Biochemist: The target is a DUF2787 domain-containing protein from Alteromonadales, and the binder is an 88-residue minibinder.

Target: MKTMNTDLPLPVSPVFAQALAELVKNIDSKAVTINFRNPDYSPQTGGFHPVEIRLEKGDDQWQLCYITDFCYVGYQGQWELVKELDFDFSCGVFQSISGLLVIESAAELYPIWEQNFFCYWQEMDVFNVSISTD

Starting binder: MTREEAADRIEELLDASPPIRAHPGLRRRLAAVASELAPDDAEFYVKQFLDAFDAAYAKDPERAERIFRRILERKAEDLAEIRRRRGQ

Folding the sequences together gives this model.
Amino acid sequence: MKTMNTDLPLPVSPVFAQALAELVKNIDSKAVTINFRNPDYSPQTGGFHPVEIRLEKGDDQWQLCYITDFCYVGYQGQWELVKELDFDFSCGVFQSISGLLVIESAAELYPIWEQNFFCYWQEMDVFNVSISTD
Amino acid sequence: MTREEAADRIEELLDASPPIRAHPGLRRRLAAVASELAPDDAEFYVKQFLDAFDAAYAKDPERAERIFRRILERKAEDLAEIRRRRGQ
């Protein structure tokens, strides 16, 4: 399956959709979860935040289910990796520090987030990419 | 949060990054992009940008400055296009 559906409530760019579809084109599964991790990301030094993206097969295209950005949060030296942003296309919601909103409320942030992430992934090559299937 | 609270928080973030302080032009560009976002979004964007920039800068300062400047220049172009559409 060579393409991903981009008829979505946020402006997912064609080049980003194409890159995701290329990444999973040879996977024979109904669903994939893609994890983008930089091994140097830490609560002490910062770095490139982890990202998880889930795709599920439709009739003739991959369907984008969610994009989740994570960060470390800490209390008294105890650090936990938690969801920082969650663009949930399947449920039509966006989760952030401000709470849970309709996904269209992220229309200004999403393209800026995507452009940064795509540059880090494709141009800077900062992520180890792992793919899991159901 | 309010726009004033976000502006104060953003100044704290910018002041806490030695790499961005060393590049006043890049600092101004980042602040300009942030000023076009809703308050909560602006703080998030600056925080995530600096986490990435500081890490990249530690490995290759010249390359990090070049790439992240280009990222911000593209966003300025995008915002200018949005204003032209609305101004018509």
């Amino acid at each position: 399956m060579k393409t991903m559906n981009t008829d979505l409530p946020l402006p997912v760019s064609p080049v980003f959709a194409q890159a995701l579809a290329e990444l999973v084109k040879n996977i024979d599964s109904k669903a994939v979860t893609i994890n983008f991790r930089n091994p140097d990301y830490s609560p002490q030094t910062g770095g490139f935040h982890p990202v998880e993206i889930r795709l599920e097969k439709g009739d003739d295209q991959w369907q984008l289910c969610y994009i989740t950005d994570f960060c470390y949060v800490g209390y008294q030296g105890q650090w936990e990796l938690v969801k920082e942003l969650d663009f949930d296309f399947s449920c039509g919601v966006f989760q952030s520090i401000s709470g849970l909103l309709v996904i269209e409320s992220a229309a200004e942030l999403y393209p800026i987030w995507e452009q940064n992430f795509f540059c880090y992934w494709q141009e800077m090559d900062v992520f180890n990419v792992s793919i899991s299937t159901d | 949060m309010t726009r004033e609270e976000a502006a104060d928080r953003i100044e704290e973030l910018l002041d806490a990054s030695p790499p961005i302080r060393a590049h006043p032009g890049l600092r101004r560009r980042l602040a300009a992009v942030a000023s076009e976002l809703a308050p909560d979004d602006a703080e998030f964007y600056v925080k995530q940008f600096l986490d990435a920039f500081d890490a990249a800068y530690a490995k290759d300062p010249e390359r990090a400055e070049r790439i992240f400047r280009r990222i911000l220049e593209r966003k300025a172009e995008d915002l200018a296009e949005i204003r032209r559409r609305r101004g018509q």

Where do they meet?

Structural biologist: Mainly the binder's fourth and fifth helices cover a helical stretch of the target from Ala107 to Met124, strand residues including Glu84, Leu85 and Phe94, and a loop around Phe48. Every structure and binding outcome here comes from computation, with nothing measured. Each mutant is compared with the template, the best design so far, and only an improvement replaces it.

Biochemist: What happens with p.Lys59Tyr and p.Arg63Met?

Structural biologist: Binder Lys59 forms a salt bridge with target Asp40, and Arg63 hydrogen-bonds to the backbone of target Glu123. The pair brings a large predicted loss. The mutant cannot be placed reliably on the target, so no contacts explain it, and neither mutation can be singled out.

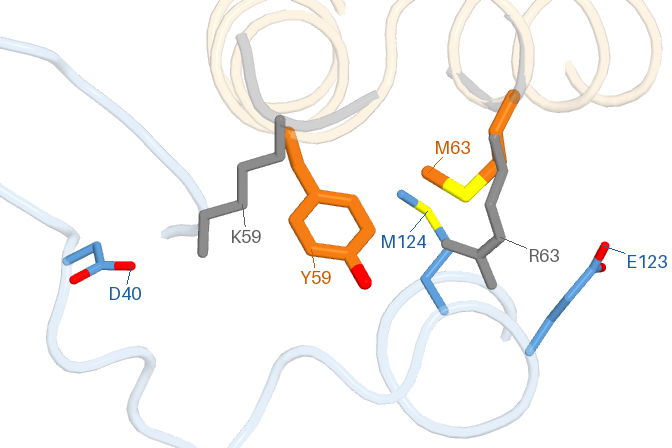
Mutations p.Lys59Tyr and p.Arg63Met overlaid on the template's pose near target Asp40, Glu123 and Met124, with old side chains gray, new ones orange and target residues blue. Here and below, any dashes link polar atoms that lie close in one sampled model; the discussion ignores those that don't recur across predictions.

Biochemist: And p.Leu37Phe with p.Arg70His?

Structural biologist: Leu37, in a binder loop, rests on target Ile112, while Arg70 in helix five pairs with target Glu123. Predicted binding is greatly reduced, and the binding mode is again uncertain. A shorter, mostly neutral histidine may fail to keep the salt bridge, though that is not isolated.

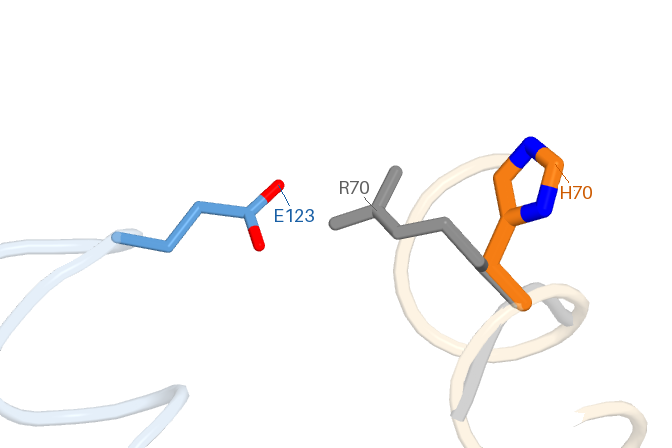
Mutation p.Arg70His overlaid on the template's pose, beside target Glu123.

Biochemist: What about p.Asp41Ile and p.Arg74His?

Structural biologist: Asp41 in binder helix four lies against target Leu109, and Arg74 against target Gln115. This gives a large predicted gain, and the mutant becomes the template. Ile41 reaches target Phe94 as well as Leu109, whereas His74 makes no lasting contact. Replacing a carboxylate with hydrocarbon on a nonpolar patch is the likely benefit, although the two mutations come together.

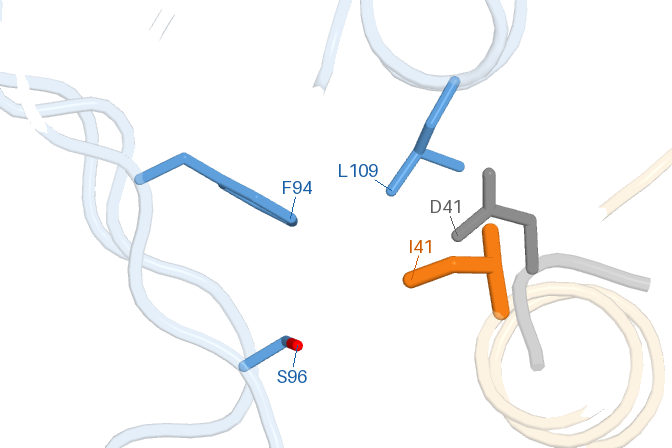
Mutation p.Asp41Ile with target Phe94, Ser96 and Leu109.

Biochemist: How do p.Phe49Met and p.Arg83His fare?

Structural biologist: Binder Phe49 only grazes target Asn116 and Tyr120, as Arg83 does target Glu108. Predicted binding is essentially unchanged. Met49 remains marginal, and His83 meets target Glu108 with a hydrogen bond, perhaps too peripheral to matter.

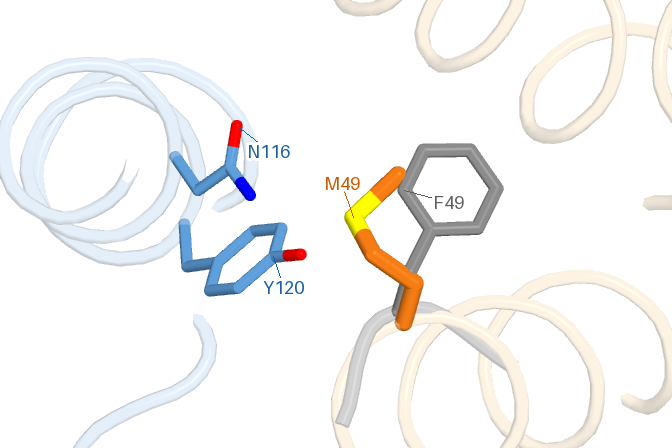
Mutation p.Phe49Met near target Asn116 and Tyr120.

Biochemist: What do p.Ile71Thr and p.Lys75Arg do?

Structural biologist: Both sit in binder helix five. Ile71 touches target Cys119, and Lys75 lies on target Ile112 while hydrogen-bonding to Gln115 and Asn116. The predicted loss is large. Thr71 hardly reaches Cys119, and Arg75 keeps its other partners but loses Asn116, as does binder Tyr45. Poorer packing by the small, polar threonine, a poor fit of the bulky guanidinium, or both could be responsible.

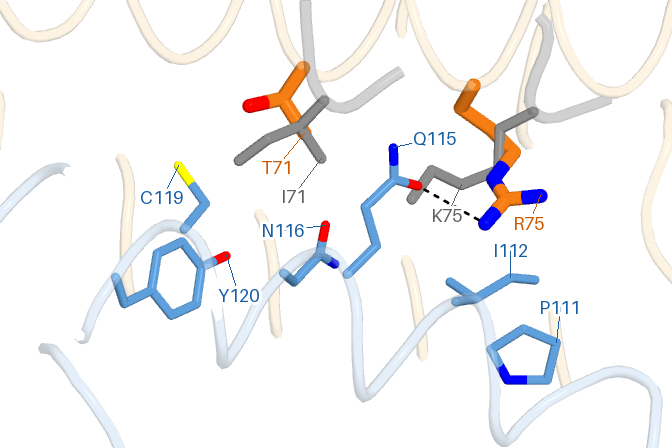
Mutations p.Ile71Thr and p.Lys75Arg with target Ile112, Gln115, Asn116 and Cys119.

Biochemist: And p.Ala52Ser with p.Ile82Gly?

Structural biologist: Binder Ala52 nestles against target Phe48 and Tyr120, while Ile82 just brushes target Glu108. Predicted binding falls sharply, and no dependable pose emerges. A hydroxyl may be unwelcome between aromatic rings, and glycine may loosen helix five, but this pair cannot separate those ideas.

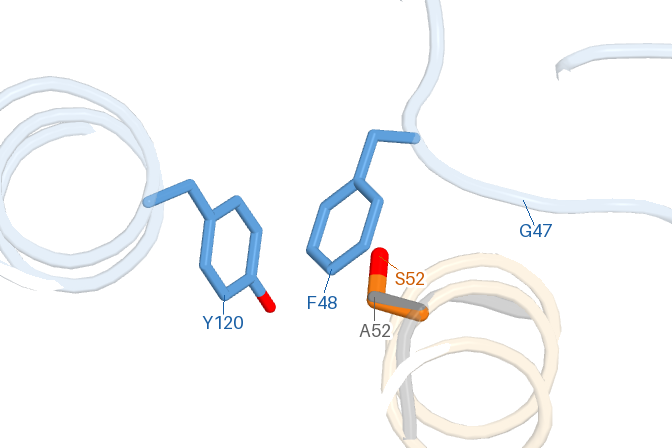
Mutation p.Ala52Ser overlaid on the template's pose, with target Gly47, Phe48 and Tyr120.

Biochemist: What about p.Phe44Val?

Structural biologist: Phe44, in binder helix four, leans on the target's strand residues Glu84 and Leu85. Predicted binding is improved, so Val44 joins the template. It keeps both partners, and new packing appears between binder Gln48 and target Glu84, binder Asp51 and target His49, and binder Ile82 and target Glu108. The smaller side chain probably lets the binder settle more snugly.

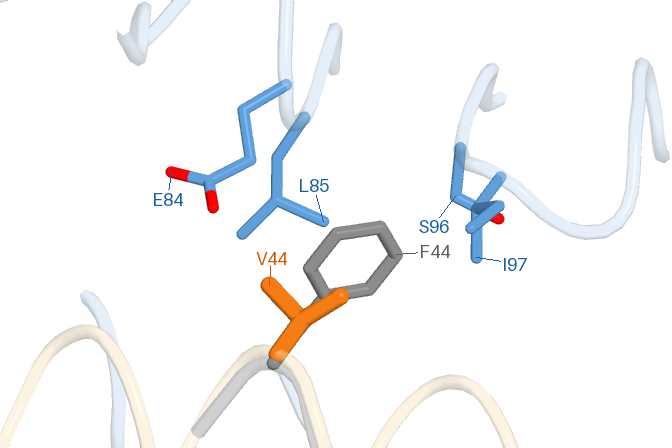
Mutation p.Phe44Val with target Glu84, Leu85, Ser96 and Ile97.

Biochemist: What does p.Asp8Arg do?

Structural biologist: Asp8, in the binder's first helix, has no persistent target contact. There is no appreciable predicted gain or loss. Arg8 has no partner either, so the charge reversal is presumably too remote to count.

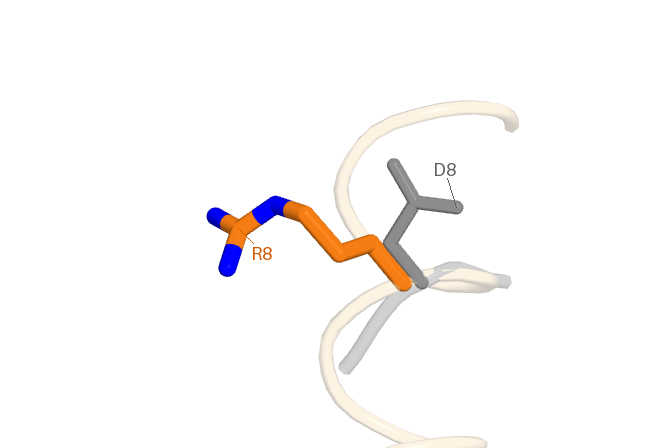
Mutation p.Asp8Arg, with no target residue close enough to draw.

Biochemist: And p.Leu79Asn?

Structural biologist: Leu79 in binder helix five covers target Glu108 and Ile112. The result is a predicted loss. Asn79 holds neither, and binder Ile82 and Arg83 also come away from Glu108, despite some new packing elsewhere. A polar amide seems a poor substitute for leucine's nonpolar surface here.

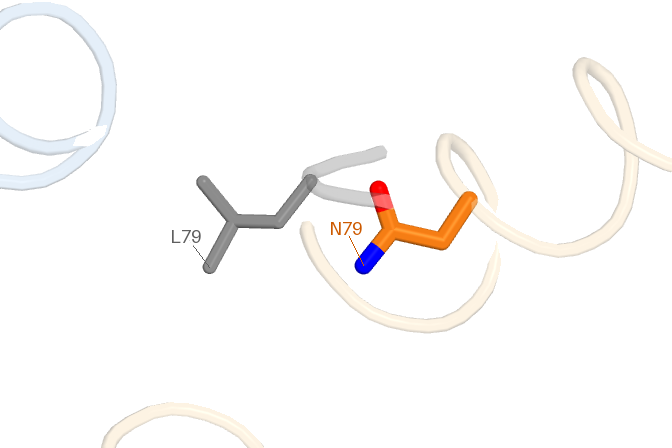
Mutation p.Leu79Asn, with the template overlaid on the mutant's pose and no target residue close enough to draw.

Biochemist: How does p.Arg86Glu fare?

Structural biologist: Arg86, near the binder's C terminus, touches target Ala107. Predicted binding stays about level. Glu86 sits near the like charge of target Glu108, but a side chain at a helix end may have room to escape much of the repulsion.

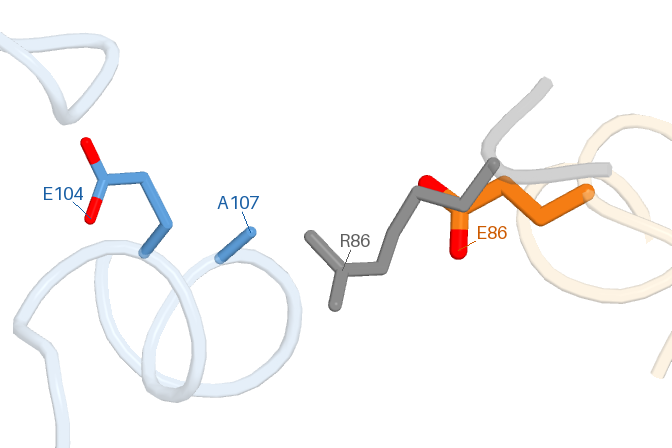
Mutation p.Arg86Glu near target Glu104 and Ala107.

Biochemist: What about p.Ala52Ser alone?

Structural biologist: The binder's alanine methyl sits against target Phe48 and Tyr120, and this mutation by itself causes a large predicted loss. Ser52 still touches both rings, but binder Tyr45 loses its packing with target Asn116, and Asp51 with target Gly46. The hydroxyl is probably costly to bury and may nudge its neighbours. This could also account for the earlier loss alongside p.Ile82Gly.

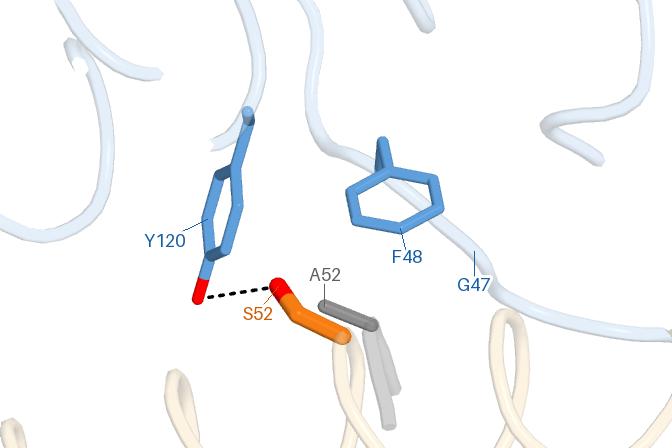
Mutation p.Ala52Ser with target Gly47, Phe48 and Tyr120.

Biochemist: And p.Lys75Asn with p.Asp78Ile?

Structural biologist: Binder Lys75 contacts target Ile112, Gln115 and Asn116, while Asp78, a turn further along, has no regular partner. Together they yield a predicted gain, and both enter the template. Asn75 preserves the Ile112 contact and the hydrogen bonds to Gln115 and Asn116, and Ile78 spreads over target Pro111, Ile112 and Gln115. That added nonpolar packing plausibly outweighs some contacts lost elsewhere, though neither mutation is seen alone.

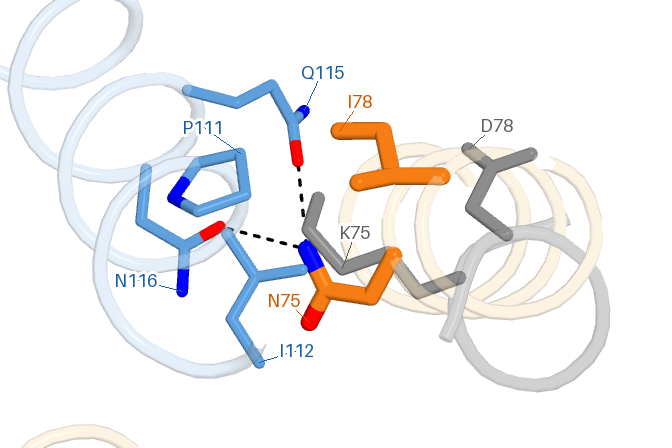
Mutations p.Lys75Asn and p.Asp78Ile with target Pro111, Ile112, Gln115 and Asn116.

Biochemist: What happens with p.Tyr45Arg and p.Asp51Tyr?

Structural biologist: Binder Tyr45 touches target Ile112 and hydrogen-bonds to Asn116. Binder Asp51 grips the target loop, touching Gly46, bonding backbone to backbone with Gly47 and hydrogen-bonding to His49. Predicted binding is reduced. Arg45 shifts to target Trp113, and Tyr51 lies on target Gly46 and Gly47 without the loop hydrogen bonds. Losing specific polar contacts at either position may be the cost.

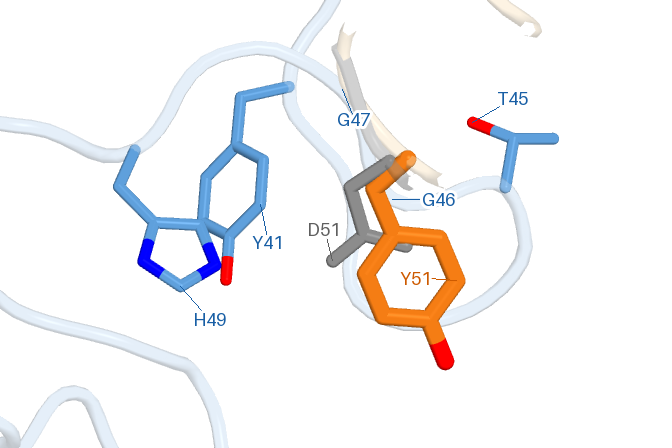
Mutation p.Asp51Tyr with target Tyr41, Gly46, Gly47 and His49.

Biochemist: How about p.Ala55Glu and p.Asn75Asp?

Structural biologist: Binder Ala55 skims target Gly47 and Phe48, and Asn75 rests on target Ile112 and bonds to Gln115 and Asn116. The prediction is much the same as for the template. Asp75 retains those contacts, consistent with its similar shape. Glu55 packs more fully on the loop but approaches target Asp40, so packing and repulsion may cancel.

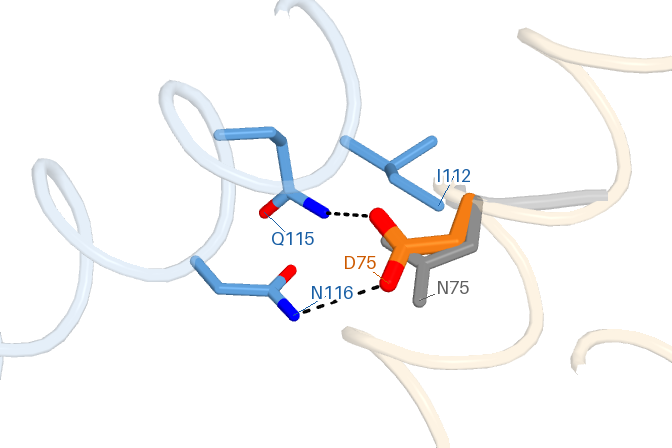
Mutation p.Asn75Asp with target Ile112, Gln115 and Asn116.

Biochemist: And p.Lys59Asn with p.Ile67Trp?

Structural biologist: Binder Lys59 pairs with target Asp40, and Ile67 touches target Met124. Predicted binding holds roughly steady. Asn59 gives up the salt bridge, while Trp67 spans target Glu123 and Met124. Either the bridge contributes little or tryptophan compensates, so its removal need not explain the earlier loss involving Tyr59.

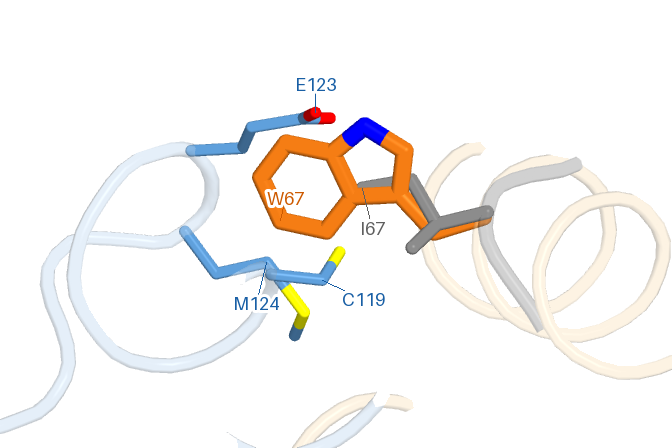
Mutation p.Ile67Trp with target Cys119, Glu123 and Met124.

Biochemist: What does p.Arg86Tyr do?

Structural biologist: In this template, binder Arg86 forms a salt bridge with target Glu108. Replacing it leaves predicted binding about unchanged. Tyr86 finds no stable partner, which, together with the glutamate result, suggests that this position contributes little.

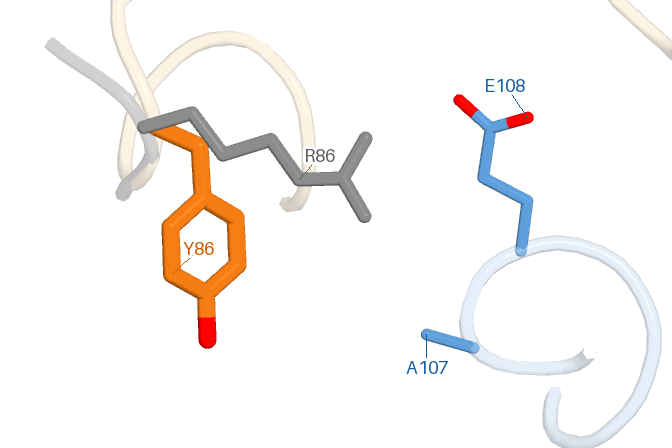
Mutation p.Arg86Tyr near target Ala107 and Glu108.

Biochemist: What about p.Leu37Tyr and p.His74Arg?

Structural biologist: Binder Leu37 contacts target Glu108 and Ile112, and His74 now hydrogen-bonds to target Gln115. No real change is predicted. Tyr37 lies on target Glu108 and Leu109 and bonds to the Glu108 backbone, while Arg74 touches Gln115 without a hydrogen bond. It looks like an even trade. A ring can apparently fit at 37, which turns suspicion toward p.Arg70His in the earlier pair.

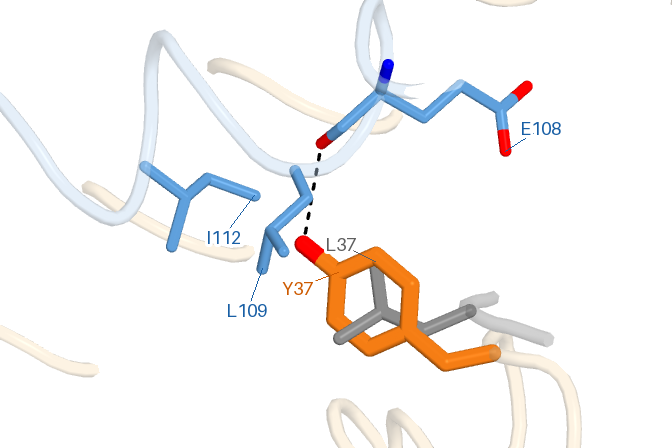
Mutation p.Leu37Tyr with target Glu108, Leu109 and Ile112.

Biochemist: How do p.Gln48Lys and p.Arg63Asn fare?

Structural biologist: Binder Gln48 touches target His49 and hydrogen-bonds to Asp69 and Glu84, while Arg63 now scarcely reaches target Glu123 and Met124. The predicted effect is neutral. Lys48 forms salt bridges with both carboxylates and a hydrogen bond to His49, and Asn63 is out of contact. The cost of stripping water from the charges may offset the new pairing.

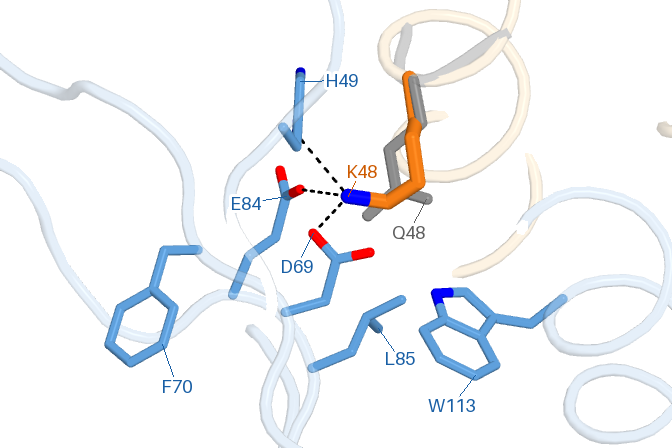
Mutation p.Gln48Lys with target His49, Asp69 and Glu84.

Biochemist: And p.Ala55Gln?

Structural biologist: Binder Ala55 makes only glancing contact with target Gly47 and Phe48. Predicted binding is effectively unchanged. Gln55 packs against both and hydrogen-bonds to target Asn38 and the Phe48 backbone, but those bonds may merely replace ones to water.

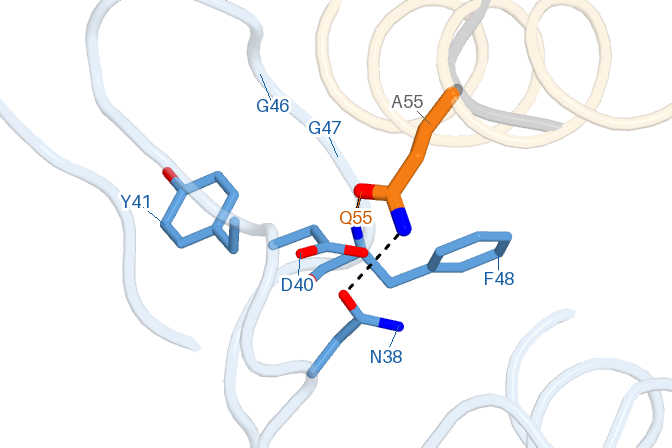
Mutation p.Ala55Gln with target Asn38, Asp40, Gly47 and Phe48.

Biochemist: Which design ranks highest overall?

Structural biologist: The template carrying p.Asp41Ile, p.Phe44Val, p.Arg74His, p.Lys75Asn and p.Asp78Ile. It shows a large predicted gain over the start, with a confidently modelled interface.

Final binder: MTREEAADRIEELLDASPPIRAHPGLRRRLAAVASELAPDIAEVYVKQFLDAFDAAYAKDPERAERIFRRILEHNAEILAEIRRRRGQ

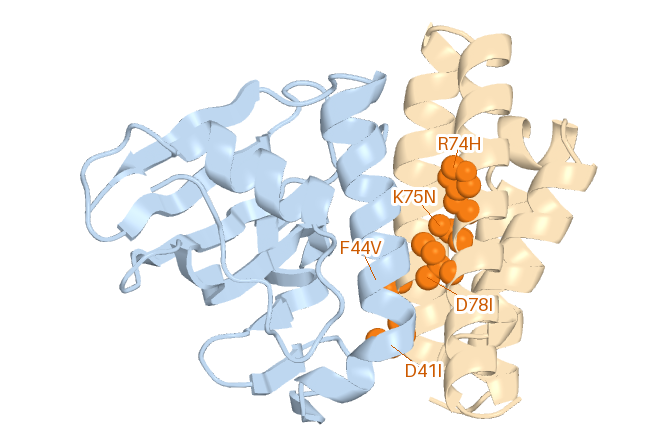
The whole final complex, with the target pale blue, the binder pale orange and side chains that differ from the start as orange spheres.

Biochemist: So what does this target want from a binder?

Structural biologist: The predictions favor nonpolar side chains sized to their sites. On binder helix four, that means alanine at 52 against target Phe48 and Tyr120, valine over phenylalanine at 44, and isoleucine at 41 against target Phe94 and Leu109. On helix five, they favor binder Ile78 and Leu79 around target Ile112, and probably Ile71 on target Cys119. The evidence for 41, 71 and 78 comes from paired mutations.

Around that core, the favored designs keep polar partners: binder 75 bonding to target Gln115 and Asn116, Asp51 holding the target's Gly47 and His49, glutamine or lysine at 48 facing target Asp69 and Glu84, and Arg70 pairing with target Glu123. Binder positions 8, 55 and 86 look permissive, and extra hydrogen bonds at the rim bring little predicted benefit. Above all, the predictions disfavor serine at 52 and asparagine at 79, and they urge caution in replacing binder Tyr45 and Asp51 together, or in pairing Thr71 with Arg75, Tyr59 with Met63, or Phe37 with His70.